# A nanobody against a UspA domain from Acidobacteriota

## The starting interface

The starting design was a 121-residue nanobody modelled against a UspA domain-containing protein from Acidobacteriota, possibly a single domain of it. All structures and binding effects described here were computed, and none was measured.

Target sequence: MEIKDILVPVDFSPSSLRAIEFARSLVEKDGEVYLLHVIDIDFVQRLTDEGFSEPEAATARIRGRAEGLLAEMVDEILKRTPESEPKLETMVVVGKPFAEILRVAADLDFQMIVLATHSRERGHLEELLFGSTAEKVLRGSRVPVIFVPAAD

Starting nanobody: QVQLVESGGGLVQAGGSLRLSCAASGFASGLDLSWWYRQAPGKEREWVAAILSNGNRTWYADSVKGRFTISRDNAKNTVYLQMNSLKPEDTAVYYCNVDGAGPPSDEGDYWGQGTQVTVSA

Predicted complex (target, then binder):
Amino acid sequence: MEIKDILVPVDFSPSSLRAIEFARSLVEKDGEVYLLHVIDIDFVQRLTDEGFSEPEAATARIRGRAEGLLAEMVDEILKRTPESEPKLETMVVVGKPFAEILRVAADLDFQMIVLATHSRERGHLEELLFGSTAEKVLRGSRVPVIFVPAAD
Amino acid sequence: QVQLVESGGGLVQAGGSLRLSCAASGFASGLDLSWWYRQAPGKEREWVAAILSNGNRTWYADSVKGRFTISRDNAKNTVYLQMNSLKPEDTAVYYCNVDGAGPPSDEGDYWGQGTQVTVSA
Repeated sequence: MEIKDILVPVDFSPSSLRAIEFARSLVEKDGEVYLLHVIDIDFVQRLTDEGFSEPEAATARIRGRAEGLLAEMVDEILKRTPESEPKLETMVVVGKPFAEILRVAADLDFQMIVLATHSRERGHLEELLFGSTAEKVLRGSRVPVIFVPAAD
Repeated sequence: QVQLVESGGGLVQAGGSLRLSCAASGFASGLDLSWWYRQAPGKEREWVAAILSNGNRTWYADSVKGRFTISRDNAKNTVYLQMNSLKPEDTAVYYCNVDGAGPPSDEGDYWGQGTQVTVSA
């Protein structure tokens, strides 16, 4: 089967860049890699509960920053690998991170999810870390999930 | 305040067409994803179509592929659903949703009141 659409959840860490580049290596040249950032609705709610902003204003500011960071990340990838294909698209949504990742992947018919992982040294051993979002995505996904280790 | 207003529903015979509109207000610019959902009596709400805010990518549920077309007018902050070749099983209340909100809940969801579409045999 030809792989045309890959979803890459992004948290703006350097590991996310590796996940995006890996996804570009898998997808067909006429395919697309979609960078998804989920603004955590619980974080937005805490800011408004603590009186820092009105909900709509807080969401707008966070979204604007997220869109800027995604654009910078795309620019960085294109500097490293300046080919226009496979295409990179960006998406920002608001909700619970694991739930939005699963909804987007399932409803928009993505063929796979590519996630970055973290690493942690334990003495002389390296251990891959799975956050609660990554674990929930793995448990709930109806499509293949690939974890890309941090290269550190 | 965030407001979503769906319109364009009505009664139509099978094989007919309708165009639904969803006007969004109160949001900041940069609506990345817009969605259409529908709910028939006695059934769970189901996803119908989605469009990326730049208009370059659309998605459709299998049950409506080739018959429905989602589109967006960014100047008017409005999302449309053109429904052709309507079938009785398309009868439902149609809802729009923006910015990745999931199914309706008590908190944080941005859903309109919906617009009724009734397709007679």

Residues are numbered sequentially along each chain, not by an antibody scheme.

The nanobody lay across the target's strands and neighbouring helices. Its W35, W47 and W59 gathered around target L108, with W35 also covering R103, V104 and D107. Binder L33 rested on target V93 and L108, and binder L52 on M91. Binder D32 and D99 both formed salt bridges with target R63, while binder R57 paired with target D5.

## The loops around target R63

The first candidate, D99W/G100Y in CDR3, was predicted to bind far worse and yielded no reliable pose. Binder D99 had paired with target R63 and made a backbone hydrogen bond to V94, while G100 lay close to target V93, V94, E100 and R103. Two aromatic side chains probably crowded this spot, besides removing the salt bridge.

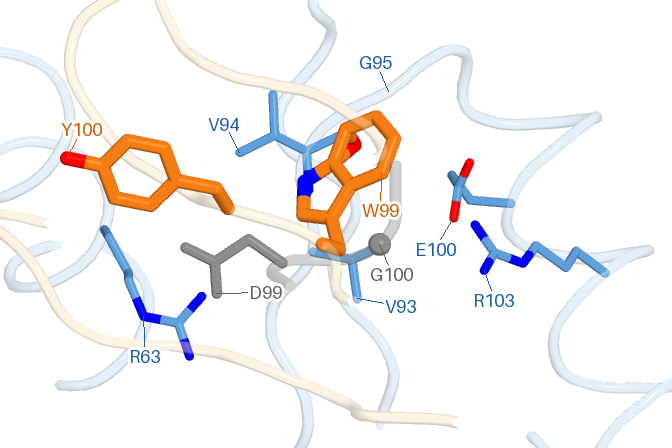
D99W/G100Y near target R63, V93, V94, E100 and R103, with old side chains gray, new ones orange and target residues blue. Throughout, dashed lines are the polar contacts of just the one model drawn; the text goes by what most predictions agree on, which may be fewer bonds.

S29Y/L31P in CDR1 was predicted to strengthen binding and became the current lead. Serine 29 had only grazed target R63, whereas tyrosine lay against T59, A60 and R63, plausibly because a broad ring can cover a helix surface. Position 31 made no lasting contact before or after, though proline may have stiffened the loop. Binder N97 also gained a hydrogen bond to target R103.

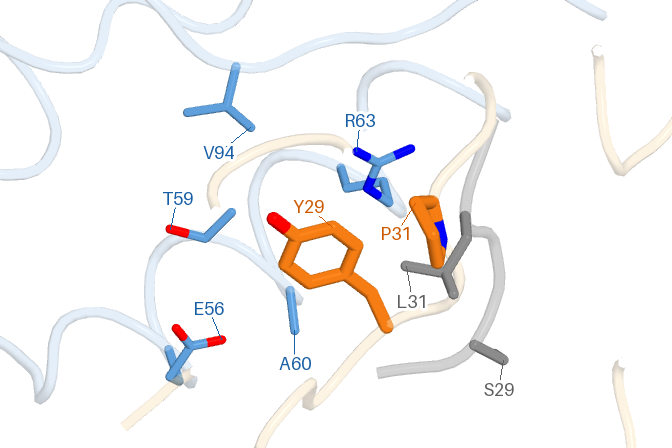
S29Y/L31P beside target T59, A60 and R63.

## The target's strands and the L108 patch

With D32K/R57K, predicted affinity fell sharply and no dependable pose emerged. Binder D32 had paired with target R63 and bonded to the V92 backbone, and R57 had engaged target D5, E32 and Y34. Lysine 57 kept its positive charge, but lysine 32 would face the positive R63, making it the likelier cause.

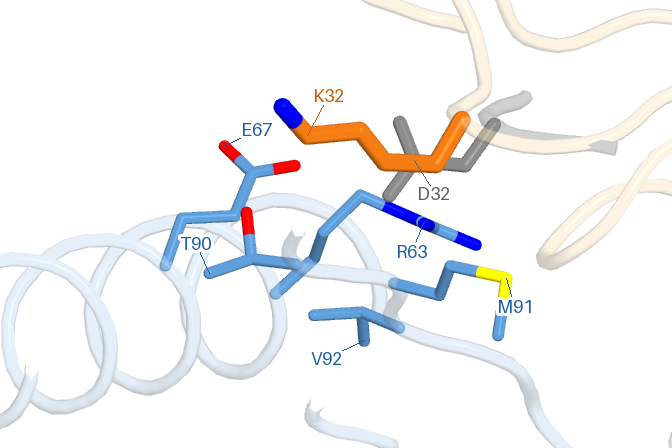
D32K near target R63, E67 and V92.

L52Q/R57D in CDR2 was predicted to be strongly deleterious. The nanobody adopted a different pose, with Q52 against target F43 and D57 paired with R65. Losing the hydrophobic contact with target M91 and placing an acid beside D5 and E32 probably both disfavoured the original site.

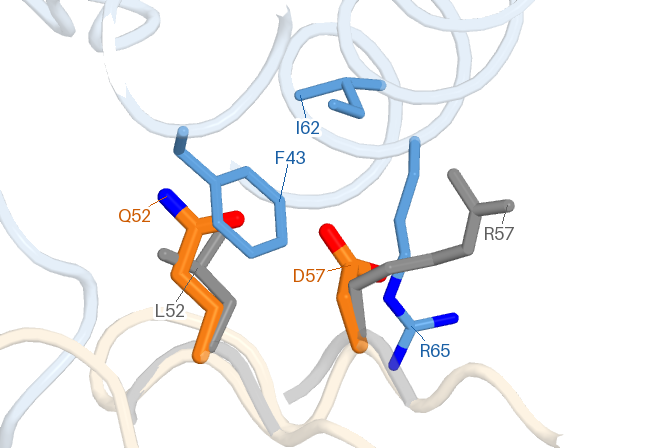
L52Q/R57D with target F43, I62 and R65, the old binder laid onto the new pose.

Y29L/W35Q was predicted to bind much worse, and could not be placed with confidence. It removed the ring on target A60 and R63 along with the tryptophan spanning R103, V104, D107 and L108. Glutamine offers little of that flat, largely nonpolar surface.

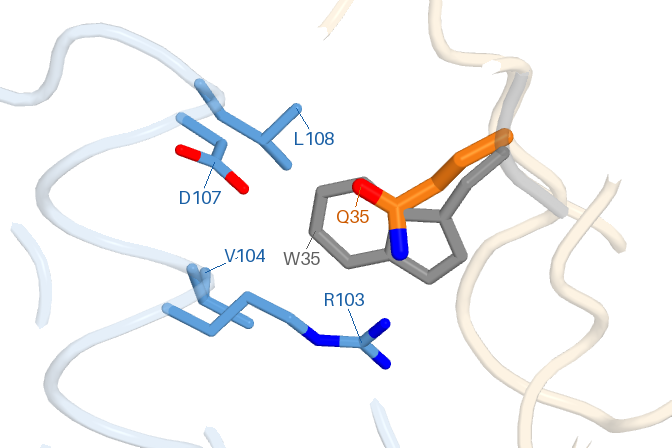
W35Q laid onto the earlier pose, facing target R103, V104, D107 and L108.

Predicted binding also weakened greatly for W35D/D99Y/D106L, again without a credible pose. Aspartate 35 would put a negative charge near target D107 and the nonpolar V104 and L108, while tyrosine 99 gave up the R63 salt bridge. Binder D106 had made no regular contact. The lead stayed unchanged.

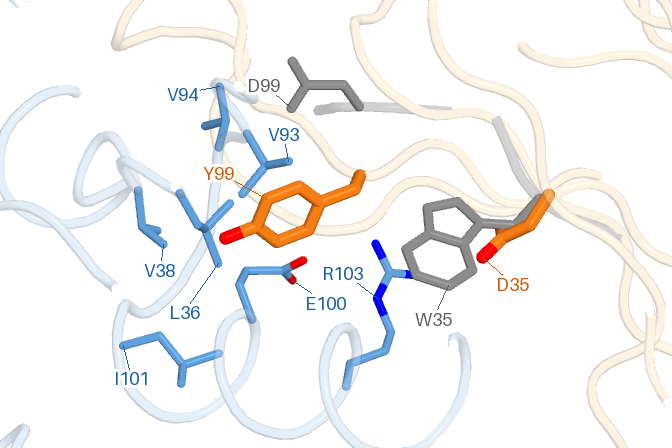
W35D and D99Y laid onto the earlier pose, near target V93, V94, E100 and R103.

## CDR1 and CDR3 along target V92 to V94

D32S/A101Y/D109Q was predicted to bind better and was carried forward as the current lead. Serine 32 gave up the R63 salt bridge but kept the hydrogen bond to the target's V92 backbone, and it removed a negative charge close to E67. Tyrosine 101 reached target V94, where alanine had made no stable contact, while position 109 remained unengaged. Relieved repulsion and added packing could both have contributed.

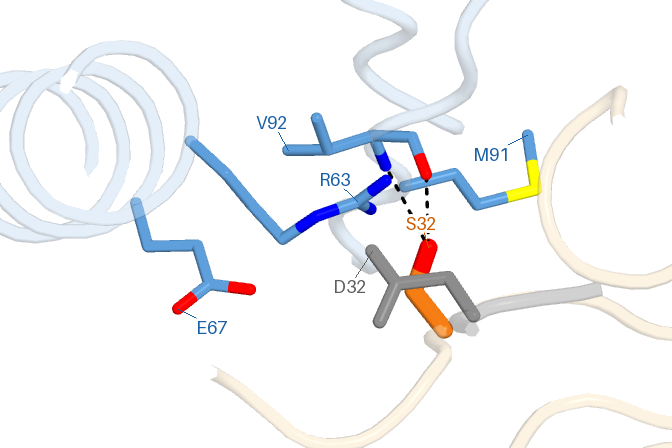
D32S among target R63, E67, M91 and V92.

Predicted affinity fell with Y29V/G100F. Valine still met target A60 and R63, and phenylalanine only brushed V94. Next door, binder D99 lost its R63 salt bridge and its backbone bond to V94, suggesting that bulk at position 100 displaced the loop.

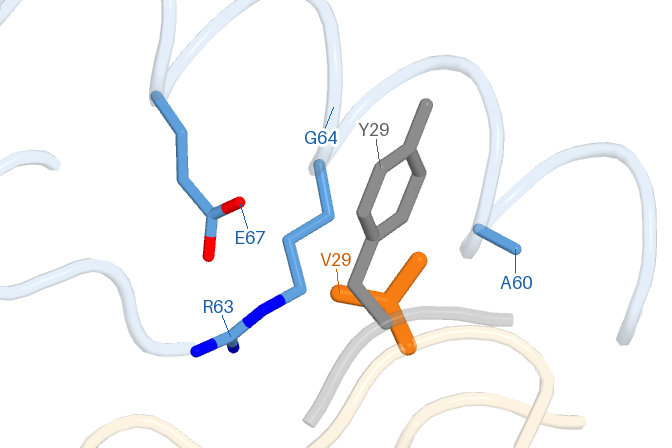
Y29V beside target A60, R63, G64 and E67.

G30L/N54M/G100L was likewise predicted to weaken binding. Leucine 30 only skimmed target R63, methionine 54 lost asparagine's hydrogen bond to E89, and leucine 100 found no lasting partner. Binder D99 again lost its backbone bond to V94, consistent with a preference for glycine beside it.

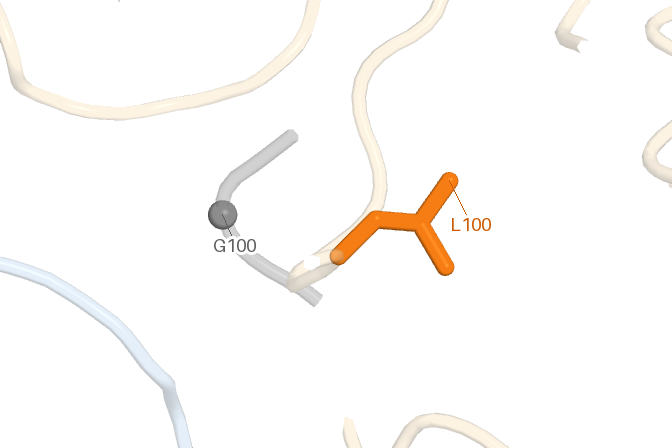
G100L, with the old binder laid onto the new pose and no target residue close enough to draw.

## CDR2 and the loop margins

N54S/R57K was predicted to be beneficial and became the current lead. Serine 54 only lightly touched target E89, and lysine 57 rested on Y34 in place of arginine's hydrogen bond there and salt bridge to D5. These local losses do not explain the gain. It may have come from a shift elsewhere, as binder S32 acquired contacts with target E67 and M91, and binder V2 met E56. The result also pointed to D32K as the problem in the earlier D32K/R57K pair.

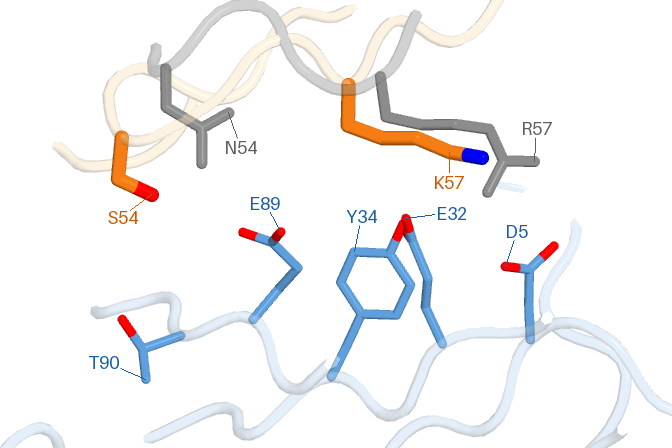
N54S/R57K near target D5, E32, Y34 and E89.

G55S/G102S was predicted to be neutral and was not kept. Serine 55 just reached target E89, and serine 102 lost glycine's faint contact with P55. The hydrogen bond to target E67 passed from binder S32 to Y29. Both substituted sites seemed peripheral enough to accept a small polar group.

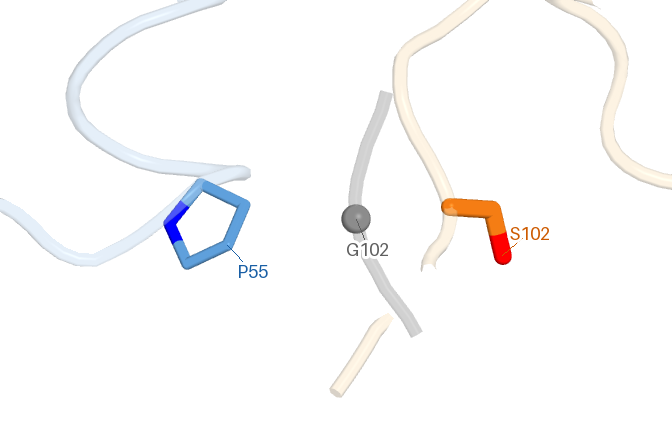
G102S near target P55.

A28T/N56G was predicted to bind worse. Threonine lost alanine's light touch on target E56 and A60, and position 56 of the binder had no persistent contact either way. Any cost was probably indirect, since hydrogen bonds from binder S32 to target E67 and from N97 to R103 disappeared.

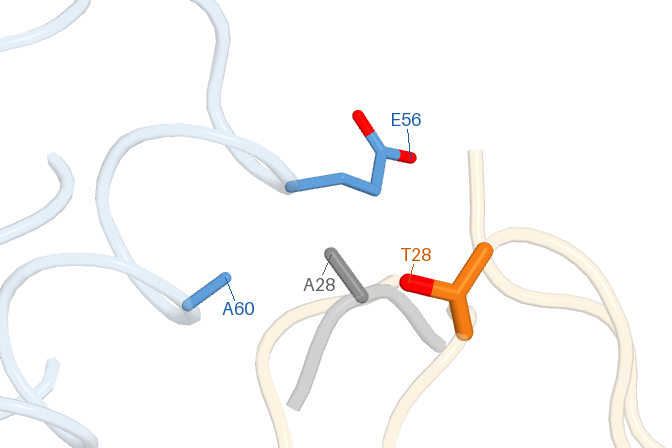
A28T near target E56 and A60.

For A28T/S34K/E107D, predicted affinity dropped steeply. Threonine 28 grazed target A60, lysine 34 had no steady partner, and aspartate 107 lost a marginal contact with I41. Binder V2, Y29 and S32 slipped from target E56, G64 and E67, respectively. CDR1 may have been disturbed, but the contacts leave the size of the drop unexplained.

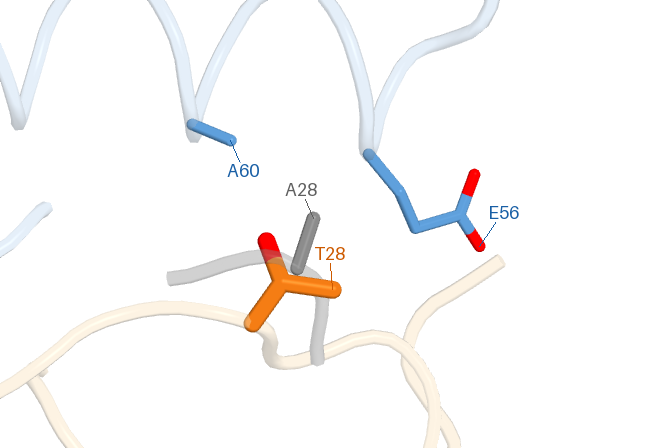
A28T with target E56 and A60.

## The target's helices

D99M/Y101T/Q109E was predicted to weaken binding severely, leaving no trustworthy pose. In the current lead, binder D99 held target R63, V93 and V94, Y101 had settled among I41, V44, Q45, T48 and P55, and Q109 bonded to E100 and R103. Methionine could not form the salt bridge, threonine was probably too small to replace the ring, and glutamate would bring a like charge toward target E100.

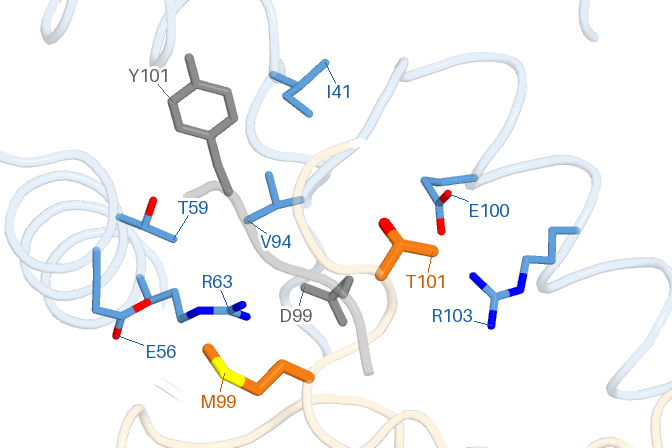
D99M and Y101T laid onto the earlier pose, near target I41, T59, R63 and V94.

Y29K/K57N was predicted to bind far worse. Lysine 29 formed a salt bridge with target E67, and asparagine 57 hydrogen-bonded to E32 and Y34. These bonds apparently could not make up for losing tyrosine's coverage of target A60, R63, G64 and E67, along with contacts from binder V2, S32 and N97.

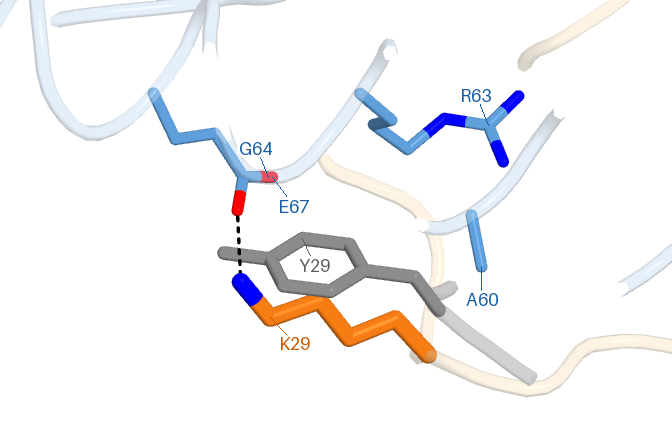
Y29K against target A60, R63, G64 and E67.

D99G/G102D was predicted to be highly deleterious. Glycine 99 kept only a faint touch on target V93 and V94, losing the bonds to R63 and the V94 backbone, and aspartate 102 found no partner. Binder Y29 also came away from R63 and E67, suggesting a wider loosening.

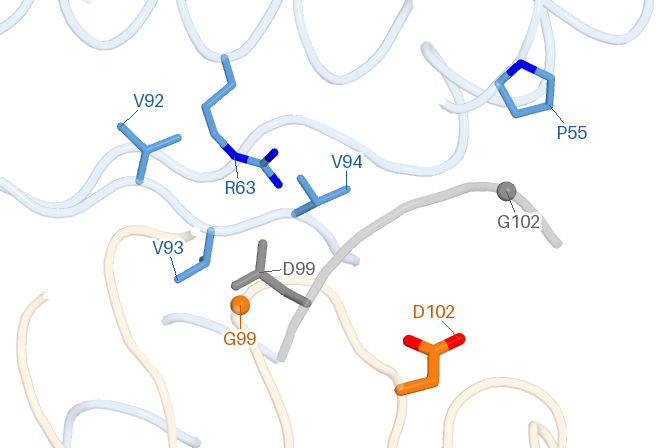
D99G/G102D near target P55, R63, V93 and V94.

With D99T/G102T, predicted affinity was about unchanged, and the lead was retained. Threonine 99 lacked the salt bridge but preserved the hydrogen bonds to target R63 and V94, while resting on V93 and V94. Threonine 102 grazed I41. Binder D106 gained a salt bridge to target K96, while W35 lost contact with V104 and D107. Fit and hydrogen bonding at position 99 may therefore matter more than charge.

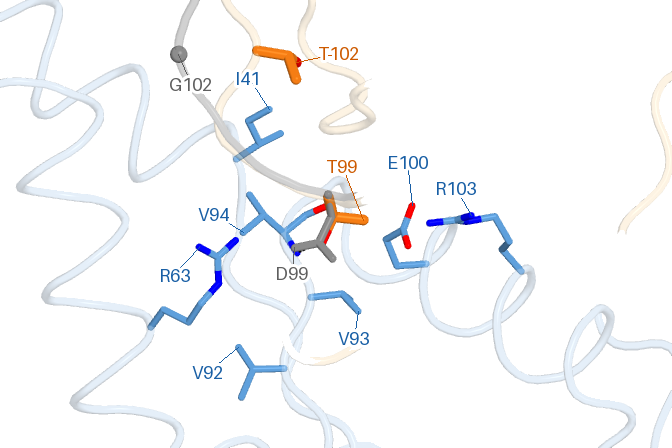
D99T/G102T near target I41, R63, V93 and V94.

## What the target favors

The best design overall carried S29Y/L31P/D32S/N54S/R57K/A101Y/D109Q. It was predicted to bind far better than the start, with a confidently modelled interface.

Final nanobody: QVQLVESGGGLVQAGGSLRLSCAASGFAYGPSLSWWYRQAPGKEREWVAAILSSGNKTWYADSVKGRFTISRDNAKNTVYLQMNSLKPEDTAVYYCNVDGYGPPSDEGQYWGQGTQVTVSA

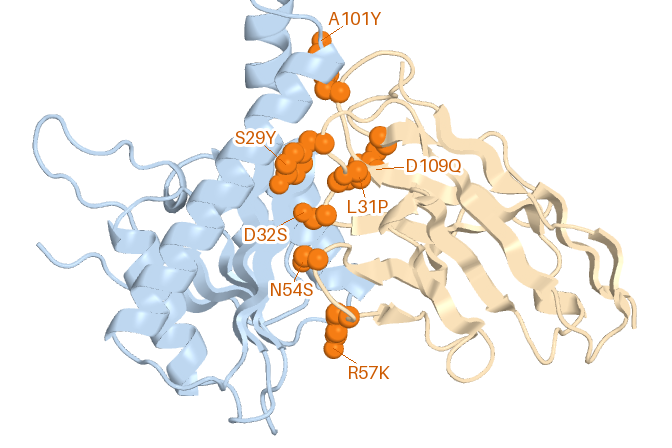
The final complex, with the target pale blue, the binder pale orange and side chains that differ from the start as orange spheres.

Substitutions were always tested in groups, so preferences at single positions remain inferences. The predictions favor aromatic coverage of the target's helices: binder Y29 on A60 to E67, Y101 on I41 to P55, and W35 on R103 to L108, flanked by W47 and W59. Binder L33 and L52 supply nonpolar contact with target M91.

Between these patches, the predictions favor compact hydrogen-bonding side chains: serine at binder 32 for the target's V92 backbone and E67, and aspartate or threonine at 99 for R63 and V94. Neutral polar N97 and Q109 suit target R103. Lysine at binder 57 fits beside target Y34, with serine at 54 near E89.

The predictions disfavor lysine at binder 32, an acid at 57, bulky residues or glycine at 99, and bulk in place of G100. Both candidates with threonine at 28 also fared worse. Replacing the interface's aromatic rings was consistently unfavorable in the models, even when a new salt bridge formed.